Antibody Fv variants against a bacterial acyltransferase

Target, a bacterial acyltransferase: MAIYGIGAYYQTDVSQDFINNNLVGTGWSINDAPEIHAYIRTLKVGDIVYIKSYSPSSPDIIVKGIGIIRDHIIISNSYVTCGRNVIWKNTEEIRVQKPSEKNNVRANTLYEEFHPDVQKFILNNI

Starting Fv, numbered sequentially along each chain: VH: QVQLQESGPGLVKPSETLSLTCTVSGFSVSSYHLHWVRQAPGKGLEWLGVIYNSGRTDYNTPFTSRLTISVDTSKNQFSLKLSSVTAADTAVYYCARSLISIFDHWGQGTLVTVSS VL: EIVLTQSPDFQSVTPKEKVTITCRASQSINKNLHWYQQKPDQSPKLLIKHASELESGIPSRFSGSGSGTDFTLTINSLEAEDAATYYCQQTRSDLNTFGQGTKLEIK

Here is the predicted structure of the unmutated complex.
């Protein structure tokens, strides 16, 4: 079991679409974002995902949803070109202080969460 | 600046194929979902179908046997072909784009009259 | 198929009034409901997404509410330029559908 942070902004905030339709993924074509497509395909059933956001006015990571990868199906529909079905466990917007050494929240759309403070926060709020 | 513009014949004979092209600028046809929507005179909006940025298509149920949507990435265009038209297919035809099913930009529309 | 039914079909309105338009879905669509404005001889324009999220550049007199099957578009203090036809759209299904429209005219 691993924990992943995923961004939900590609030209607009789509976090509500992810929550309302029980999915995560990318809206970009494979030509525009081939690395994200490949990464989504590697997520395993039971892995934890959280929707992350960054605020320039705050030292916090904004968590918009915490859920579990439901199945092995790779979905392609009107919401995502490549995505995964999710069981949402917490959809309350909550905040965690960004560790000063963590610099990948804005830079990466999808990342595995290795920071122990963030892992603990996500696990305590699932 | 995002723009979509419909073009094609304004008059089509019954039983023939209606063919329209949407020319886009300010974005790539390969990066968005591309839709056709029509509106009969004095009537509401009717969604016809979509070609996703993956190349997959979905068509509204009444049109599954008559409608083809396709994309030409080299010309930054996408098109509609509706076969076996009747007077009921007379409408203003709009092209539109979405990233998440919501239509944020529309063409100005083109009237197609099916006249017998 | 998900059917959207708007009410009323037509309403004659006075400037500065509060106007309410409803959209009812035949099955639950969560908040996958969006509103468009179409002025005469113009293309539709997105007003509200996800039931209540105002699109950038849209005046704050417009608001939306609802979840599940019952949704409302509200115009607080109607202006003459708001005379238009309003459509709801659902995106819960990949087969998109629109409501039949609600036409607002100025008295």
């Amino acid at each position: 079991m691993a924990i992943y942070g995923i961004g939900a902004y590609y030209q607009t905030d789509v976090s509500q679409d992810f929550i309302n339709n029980n999915l995560v993924g990318t809206g970009w074509s494979i030509n525009d974002a081939p690395e994200i497509h490949a990464y989504i395909r590697t997520l395993k059933v039971g892995d934890i995902v959280y929707i992350k956001s960054y605020s320039p006015s705050s030292p916090d990571i904004i968590v918009k949803g915490i859920g579990i990868i439901r199945d092995h199906i790779i979905i392609s529909n009107s919401y995502v070109t490549c995505g995964r079905n999710v069981i949402w466990k917490n959809t309350e917007e909550i905040r965690v202080q960004k560790p000063s050494e963590k610099n990948n929240v804005r830079a990466n759309t999808l990342y595995e969460e290795f920071h122990p403070d963030v892992q603990k926060f996500i696990l305590n709020n699932i | 600046q995002v723009q979509l513009q419909e073009s094609g014949p304004g008059l089509v004979k019954p039983s023939e194929t209606l063919s329209l092209t949407c020319t886009v600028s300010g974005f790539s046809v390969s990066s968005y979902h591309l839709h056709w929507v029509r509106q009969a005179p004095g009537k509401g909006l009717e969604w016809l179908g979509v070609i996703y940025n993956s190349g997959r298509t979905d068509y509204n149920t009444p049109f599954t046997s008559r409608l083809t949507i396709s994309v030409d990435t080299s010309k930054n265009q996408f098109s509609l072909k509706l076969s076996s038209v009747t007077a009921a297919d007379t409408a203003v035809y709009y092209c539109a784009r979405s990233l998440i099913s919501i239509f944020d930009h529309w063409g100005q529309g083109t009237l197609v009259t099916v006249s017998s | 198929e998900i059917v959207l039914t708007q009410s009323p079909d037509f309403q004659s309105v006075t400037p500065k009034e509060k106007v309410t338009i409803t959209c009812r879905a035949s099955q639950s669509i969560n908040k996958n409901l969006h509103w468009y404005q179409q002025k005469p001889d113009q293309s539709p324009k997105l007003l509200i997404k996800h039931a209540s999220e105002l699109e950038s550049g849209i005046p704050s007199r417009f608001s939306g509410s609802g979840s599940g099957t019952d949704f409302t578009l509200t115009i607080n203090s109607l202006e003459a330029e708001d005379a238009a036809t309003y459509y709801c759209q659902q995106t819960r299904s990949d087969l998109n559908t629109f409501g039949q429209g609600t036409k607002l005219e100025i008295k």

All structures and outcomes below are computed predictions, not measurements.

Round 1. Light-chain Asn30Gly removes a CDR-L1 side chain that hydrogen-bonds to the backbone of target Asn20. The predicted outcome is a less stable complex, so the starting design remains the template. The variant has no reliable pose, but the missing amide and a more flexible loop are plausible causes.

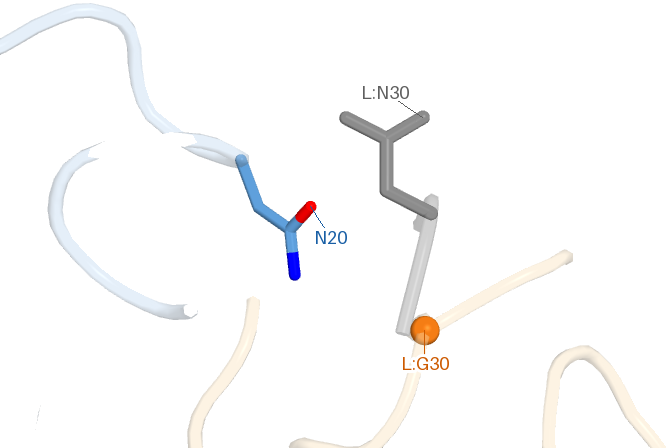
Light-chain Asn30Gly beside target Asn20, with the old side chain in gray, the new residue in orange and the target in blue. Dashes in these pictures mark polar contacts in a single prediction; a bond that most other predictions lack is treated as absent in the text.

Round 2. Heavy-chain Leu99Met replaces a CDR-H3 residue that rests against target Tyr10. Predicted binding improves, and the variant becomes the template. Met99 keeps that contact and reaches target Gln11 and Gly27, while light-chain Asp94 gains contact with target Asn77. The longer, unbranched side chain probably follows the target loops more closely than leucine can.

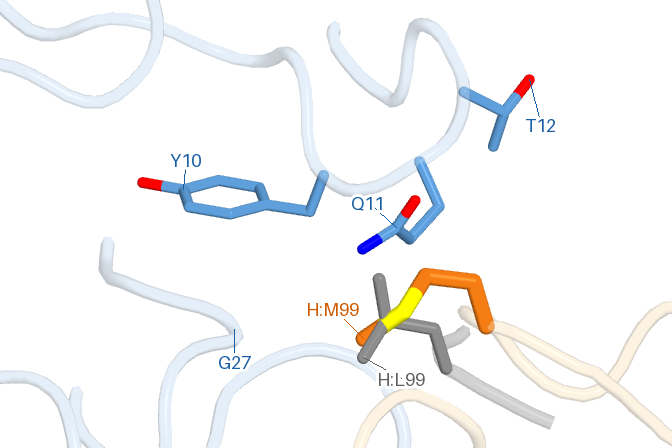
Heavy-chain Leu99Met with target Tyr10, Gln11, Thr12 and Gly27.

Round 3. Light-chain His50Leu replaces a CDR-L2 ring that lies against target Gln16 and Asp17 and hydrogen-bonds to the latter. Should this replacement be made, recognition is expected to deteriorate sharply, so the template stands. No dependable pose emerges. Leucine cannot form the hydrogen bond and probably suits this polar helix poorly.

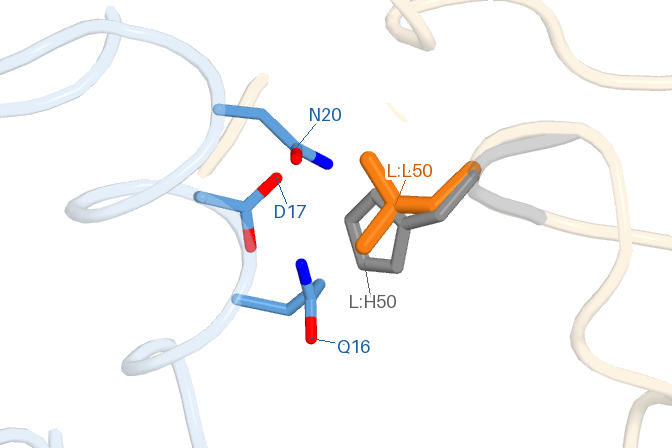
Light-chain His50Leu, overlaid on the template pose, with target Gln16, Asp17 and Asn20.

Round 4. Heavy-chain Ser101Gly trims a CDR-H3 residue that only grazes target Ser78 in the template. In this variant, predicted recognition is far poorer, and serine stays. The binding geometry is uncertain, and so light a contact does not explain the loss. Glycine may loosen the loop that presents heavy-chain Met99 and Ile100.

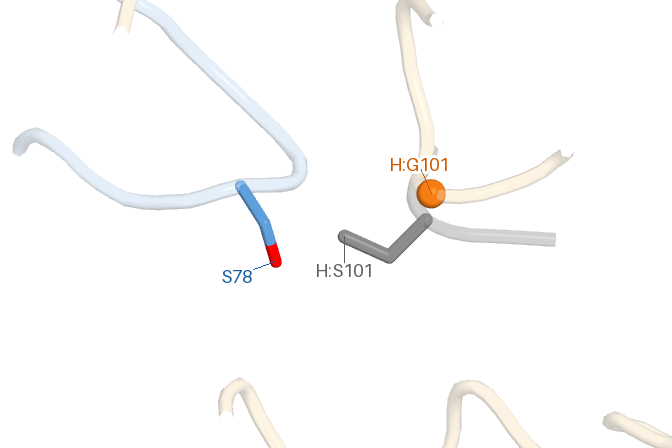
Heavy-chain Ser101Gly with target Ser78.

Round 5. Heavy-chain His33Thr replaces a CDR-H1 residue that hydrogen-bonds to the backbone of target Ser78. The modelled outcome is a strongly destabilized complex, and the template is kept. The variant cannot be placed with confidence. Threonine may be too short to reach the target or to fill the space the ring occupies among the binder loops.

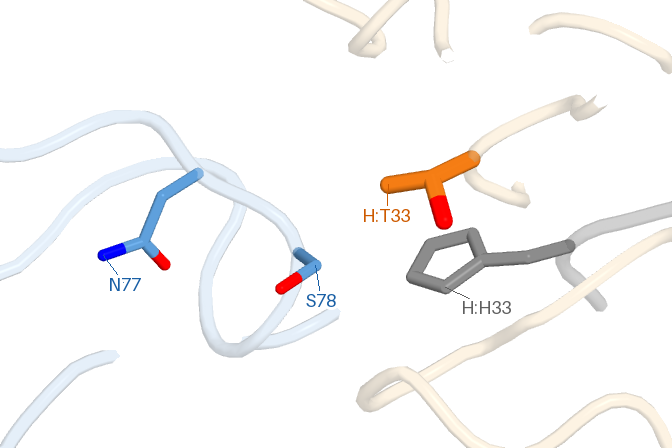
Heavy-chain His33Thr with target Asn77 and Ser78.

Round 6. Heavy-chain Ser54Asp adds a negative charge at a CDR-H2 position with no consistent target contact. Computed binding improves greatly, and Asp54 joins Met99 in the template. Asp54 meets target Ser29 and Thr81. Elsewhere, heavy-chain Arg56 gains hydrogen bonds to target Ser76 and the Asn77 backbone, heavy-chain Met99 reaches target Thr12, and heavy-chain His33 loses its bond to target Ser78. The carboxylate may help orient nearby Arg56, spreading the benefit beyond its own contacts.

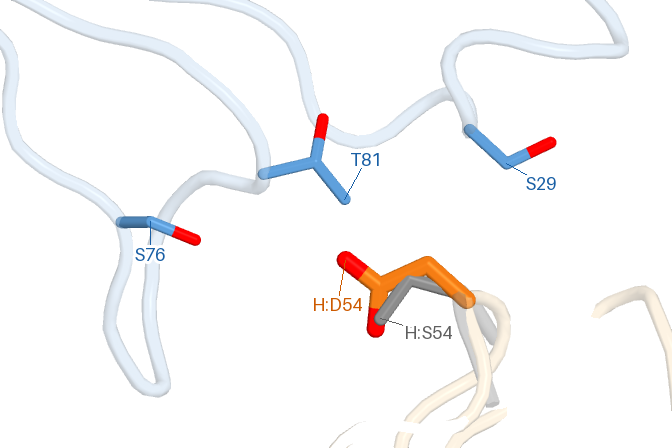
Heavy-chain Ser54Asp with target Ser29, Ser76 and Thr81.

Round 7. Heavy-chain Met99Phe replaces the side chain now lying along target Tyr10, Gln11 and Thr12. With this replacement, recognition is predicted to deteriorate, so methionine stays. Phe99 retains these neighbors and adds target Val14, so lost contacts do not explain the result. A rigid ring may fit less comfortably than a flexible chain.

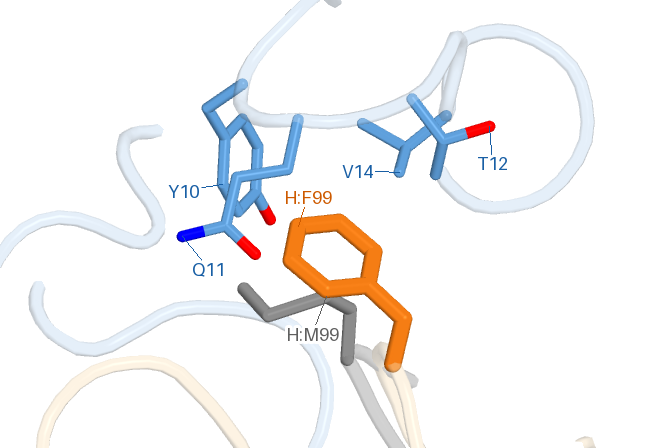
Heavy-chain Met99Phe with target Tyr10, Gln11, Thr12 and Val14.

Round 8. Heavy-chain Ile100Phe enlarges a CDR-H3 residue seated against target Val14, Asp17 and Tyr79. In this variant, modelled recognition is poorer than in the template, which is retained. Phe100 touches the same residues, but heavy-chain Met99 loses target Thr12. The added bulk probably nudges the loop out of its preferred fit.

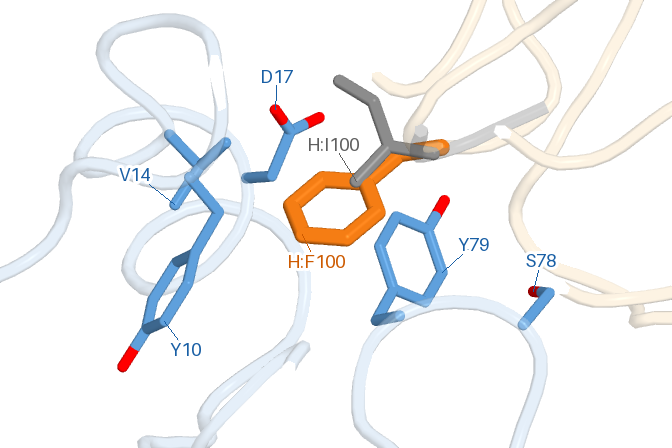
Heavy-chain Ile100Phe with target Tyr10, Val14, Asp17, Ser78 and Tyr79.

Round 9. Light-chain Lys31His changes a CDR-L1 residue in marginal contact with target Asn20. The predicted outcome is a much less stable complex, and lysine stays. No trustworthy pose results, and the original contact does not account for the effect. Lysine's positive charge, which histidine largely lacks, may matter near the helix bearing target Asp17.

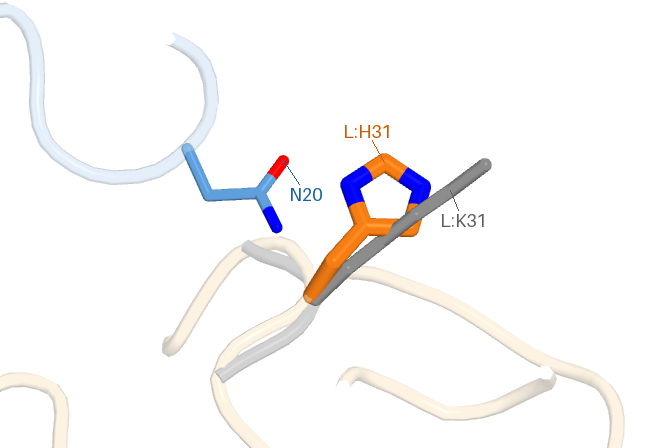
Light-chain Lys31His, overlaid on the template pose, with target Asn20.

Round 10. Heavy-chain Asp54Pro replaces the CDR-H2 residue touching target Ser29 and Thr81. Predicted binding worsens greatly, so aspartate is kept. The variant finds no well-defined position on the target. Proline removes the charge and restricts the backbone, either of which could disturb the loop carrying heavy-chain Asn53 and Arg56.

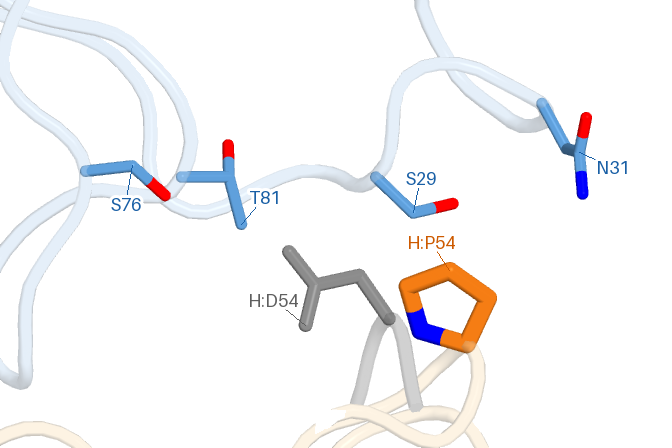
Heavy-chain Asp54Pro, overlaid on the template pose, with target Ser29, Asn31, Ser76 and Thr81.

Round 11. Light-chain His50Tyr exchanges the ring that contacts target Gln16 and hydrogen-bonds to target Asp17 for a larger one. Should it be made, recognition is expected to deteriorate severely, and the template stands. The pose is unresolved. Since leucine also fares badly, the site probably depends on histidine's particular size and hydrogen-bond geometry.

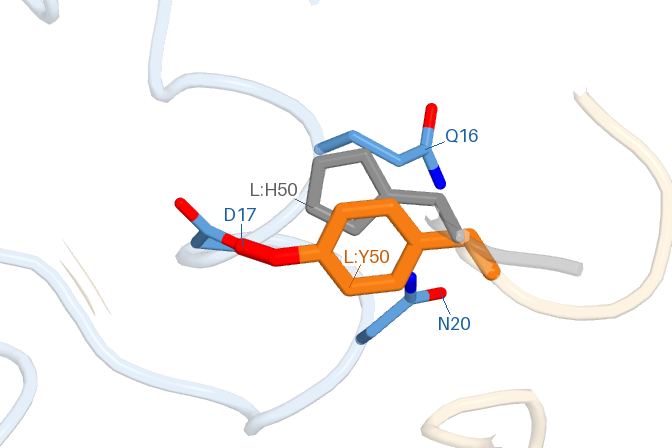
Light-chain His50Tyr with target Gln16, Asp17 and Asn20.

Round 12. Light-chain Lys31Ile puts a branched hydrophobic residue where lysine brushes target Asn20. In this variant, computed recognition is far poorer, and the template is unchanged. The pose shifts, with Ile31 against target Gln16. Heavy-chain Ser31 gains a hydrogen bond to target Asp32, and heavy-chain Asn53 touches target Ser29 and bonds to target Thr81. However, heavy-chain Tyr32 and Met99 lose their packing against target Gln11 and Thr12, respectively, and heavy-chain Arg56 loses its bond to target Ser76. As with histidine, the missing charge may be responsible.

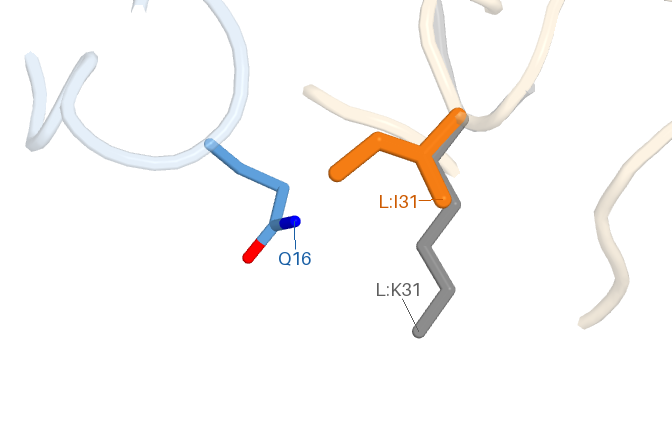
Light-chain Lys31Ile with target Gln16, the template overlaid on the variant's pose.

Round 13. Heavy-chain Ser31Gly removes a CDR-H1 side chain that scarcely meets target Gln11. The predicted stability of the complex is about the same, and the template keeps serine. Gly31 has the same faint contact, suggesting that the hydroxyl contributes little.

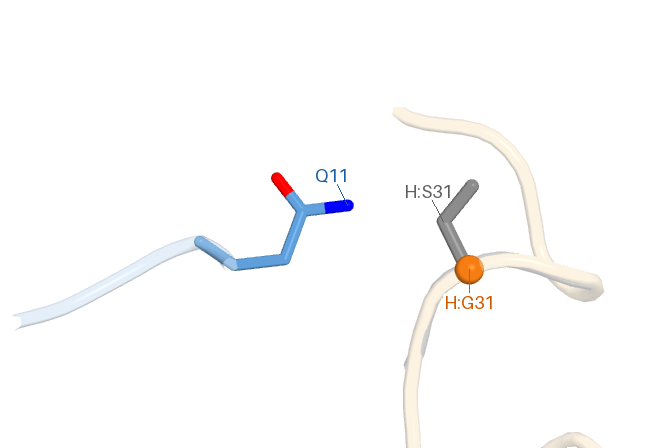
Heavy-chain Ser31Gly with target Gln11.

Round 14. Light-chain Asn32Tyr replaces a CDR-L1 amide that hydrogen-bonds to target Asn21. Modelled binding is much worse, so asparagine stays. No reliable arrangement of the complex emerges. Tyrosine is probably too large to sit against the target helix and preserve that bond.

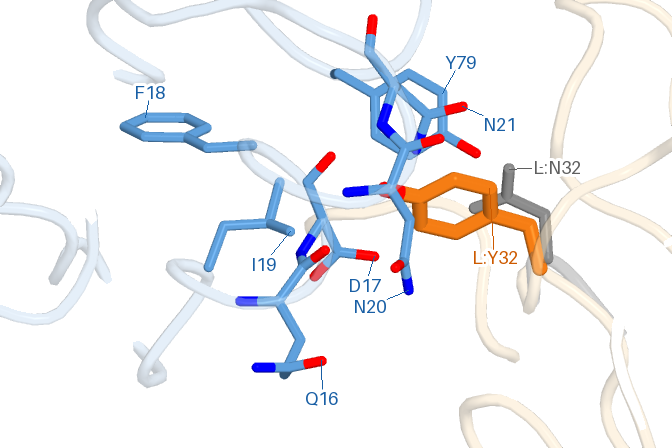
Light-chain Asn32Tyr, overlaid on the template pose, with target Gln16 through Asn21 and Tyr79.

Round 15. Heavy-chain Ile100Thr introduces a hydroxyl where isoleucine contacts target Val14, Asp17 and Tyr79. With this replacement, recognition is predicted to improve, and the variant becomes the template. Thr100 keeps those contacts and adds a hydrogen bond to target Asp17, although heavy-chain Asp54 loses target Thr81. Threonine probably preserves the branched shape while giving the target carboxylate a polar partner.

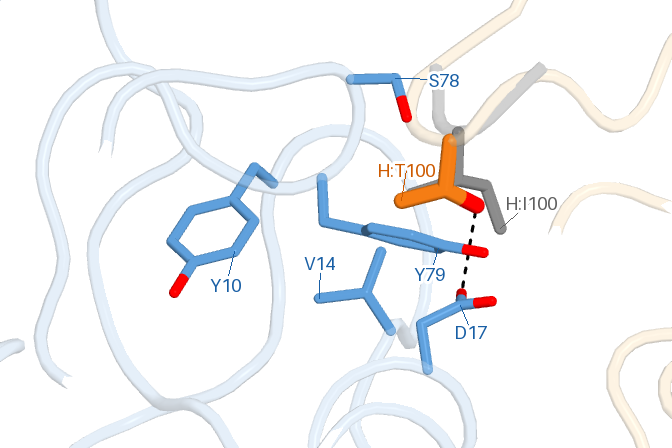
Heavy-chain Ile100Thr with target Tyr10, Val14, Asp17, Ser78 and Tyr79.

The best design carries heavy-chain Ser54Asp+Leu99Met+Ile100Thr with an unchanged light chain. Its predicted binding is far better than that of the starting design, and its interface is modelled with confidence.

Final Fv: VH: QVQLQESGPGLVKPSETLSLTCTVSGFSVSSYHLHWVRQAPGKGLEWLGVIYNDGRTDYNTPFTSRLTISVDTSKNQFSLKLSSVTAADTAVYYCARSMTSIFDHWGQGTLVTVSS VL: EIVLTQSPDFQSVTPKEKVTITCRASQSINKNLHWYQQKPDQSPKLLIKHASELESGIPSRFSGSGSGTDFTLTINSLEAEDAATYYCQQTRSDLNTFGQGTKLEIK

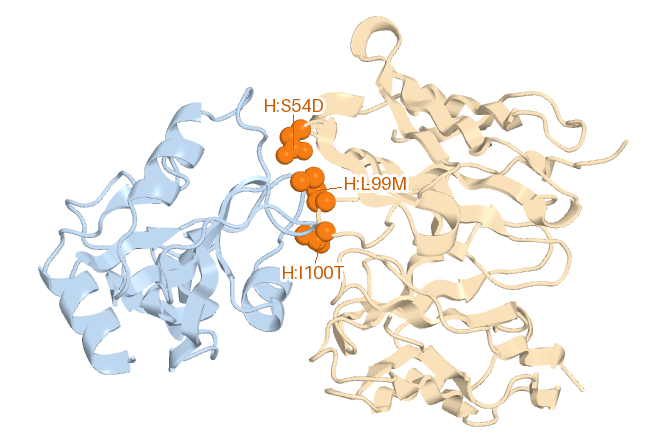
The final complex, with the target in pale blue, the binder in pale orange and the side chains of heavy-chain Ser54Asp+Leu99Met+Ile100Thr as orange spheres.

For this target, the predictions favor a flexible, unbranched methionine at heavy-chain position 99, along target Tyr10 to Thr12, and a small, branched hydrogen-bond donor at heavy-chain position 100, beside target Val14, Asp17 and Tyr79. They also favor aspartate at heavy-chain position 54, near target Ser29, with heavy-chain Arg56 bonding to target Ser76 and Asn77. On the light chain, the amides of Asn30 and Asn32 and the imidazole of His50 suit the polar target helix from Gln16 to Asn21. Heavy-chain Tyr32, Tyr52 and Asn53 and light-chain Thr91 and Asp94 complete the modelled interface, although, like Arg56, they are untested by replacement.

The predictions disfavor phenylalanine at heavy-chain positions 99 and 100, proline at heavy-chain position 54, and exchanging the light-chain hydrogen-bonding residues for the bulkier, nonpolar or glycine alternatives tried. They also favor keeping light-chain Lys31 and heavy-chain His33 and Ser101, which are sensitive to replacement despite making little direct contact in the final complex.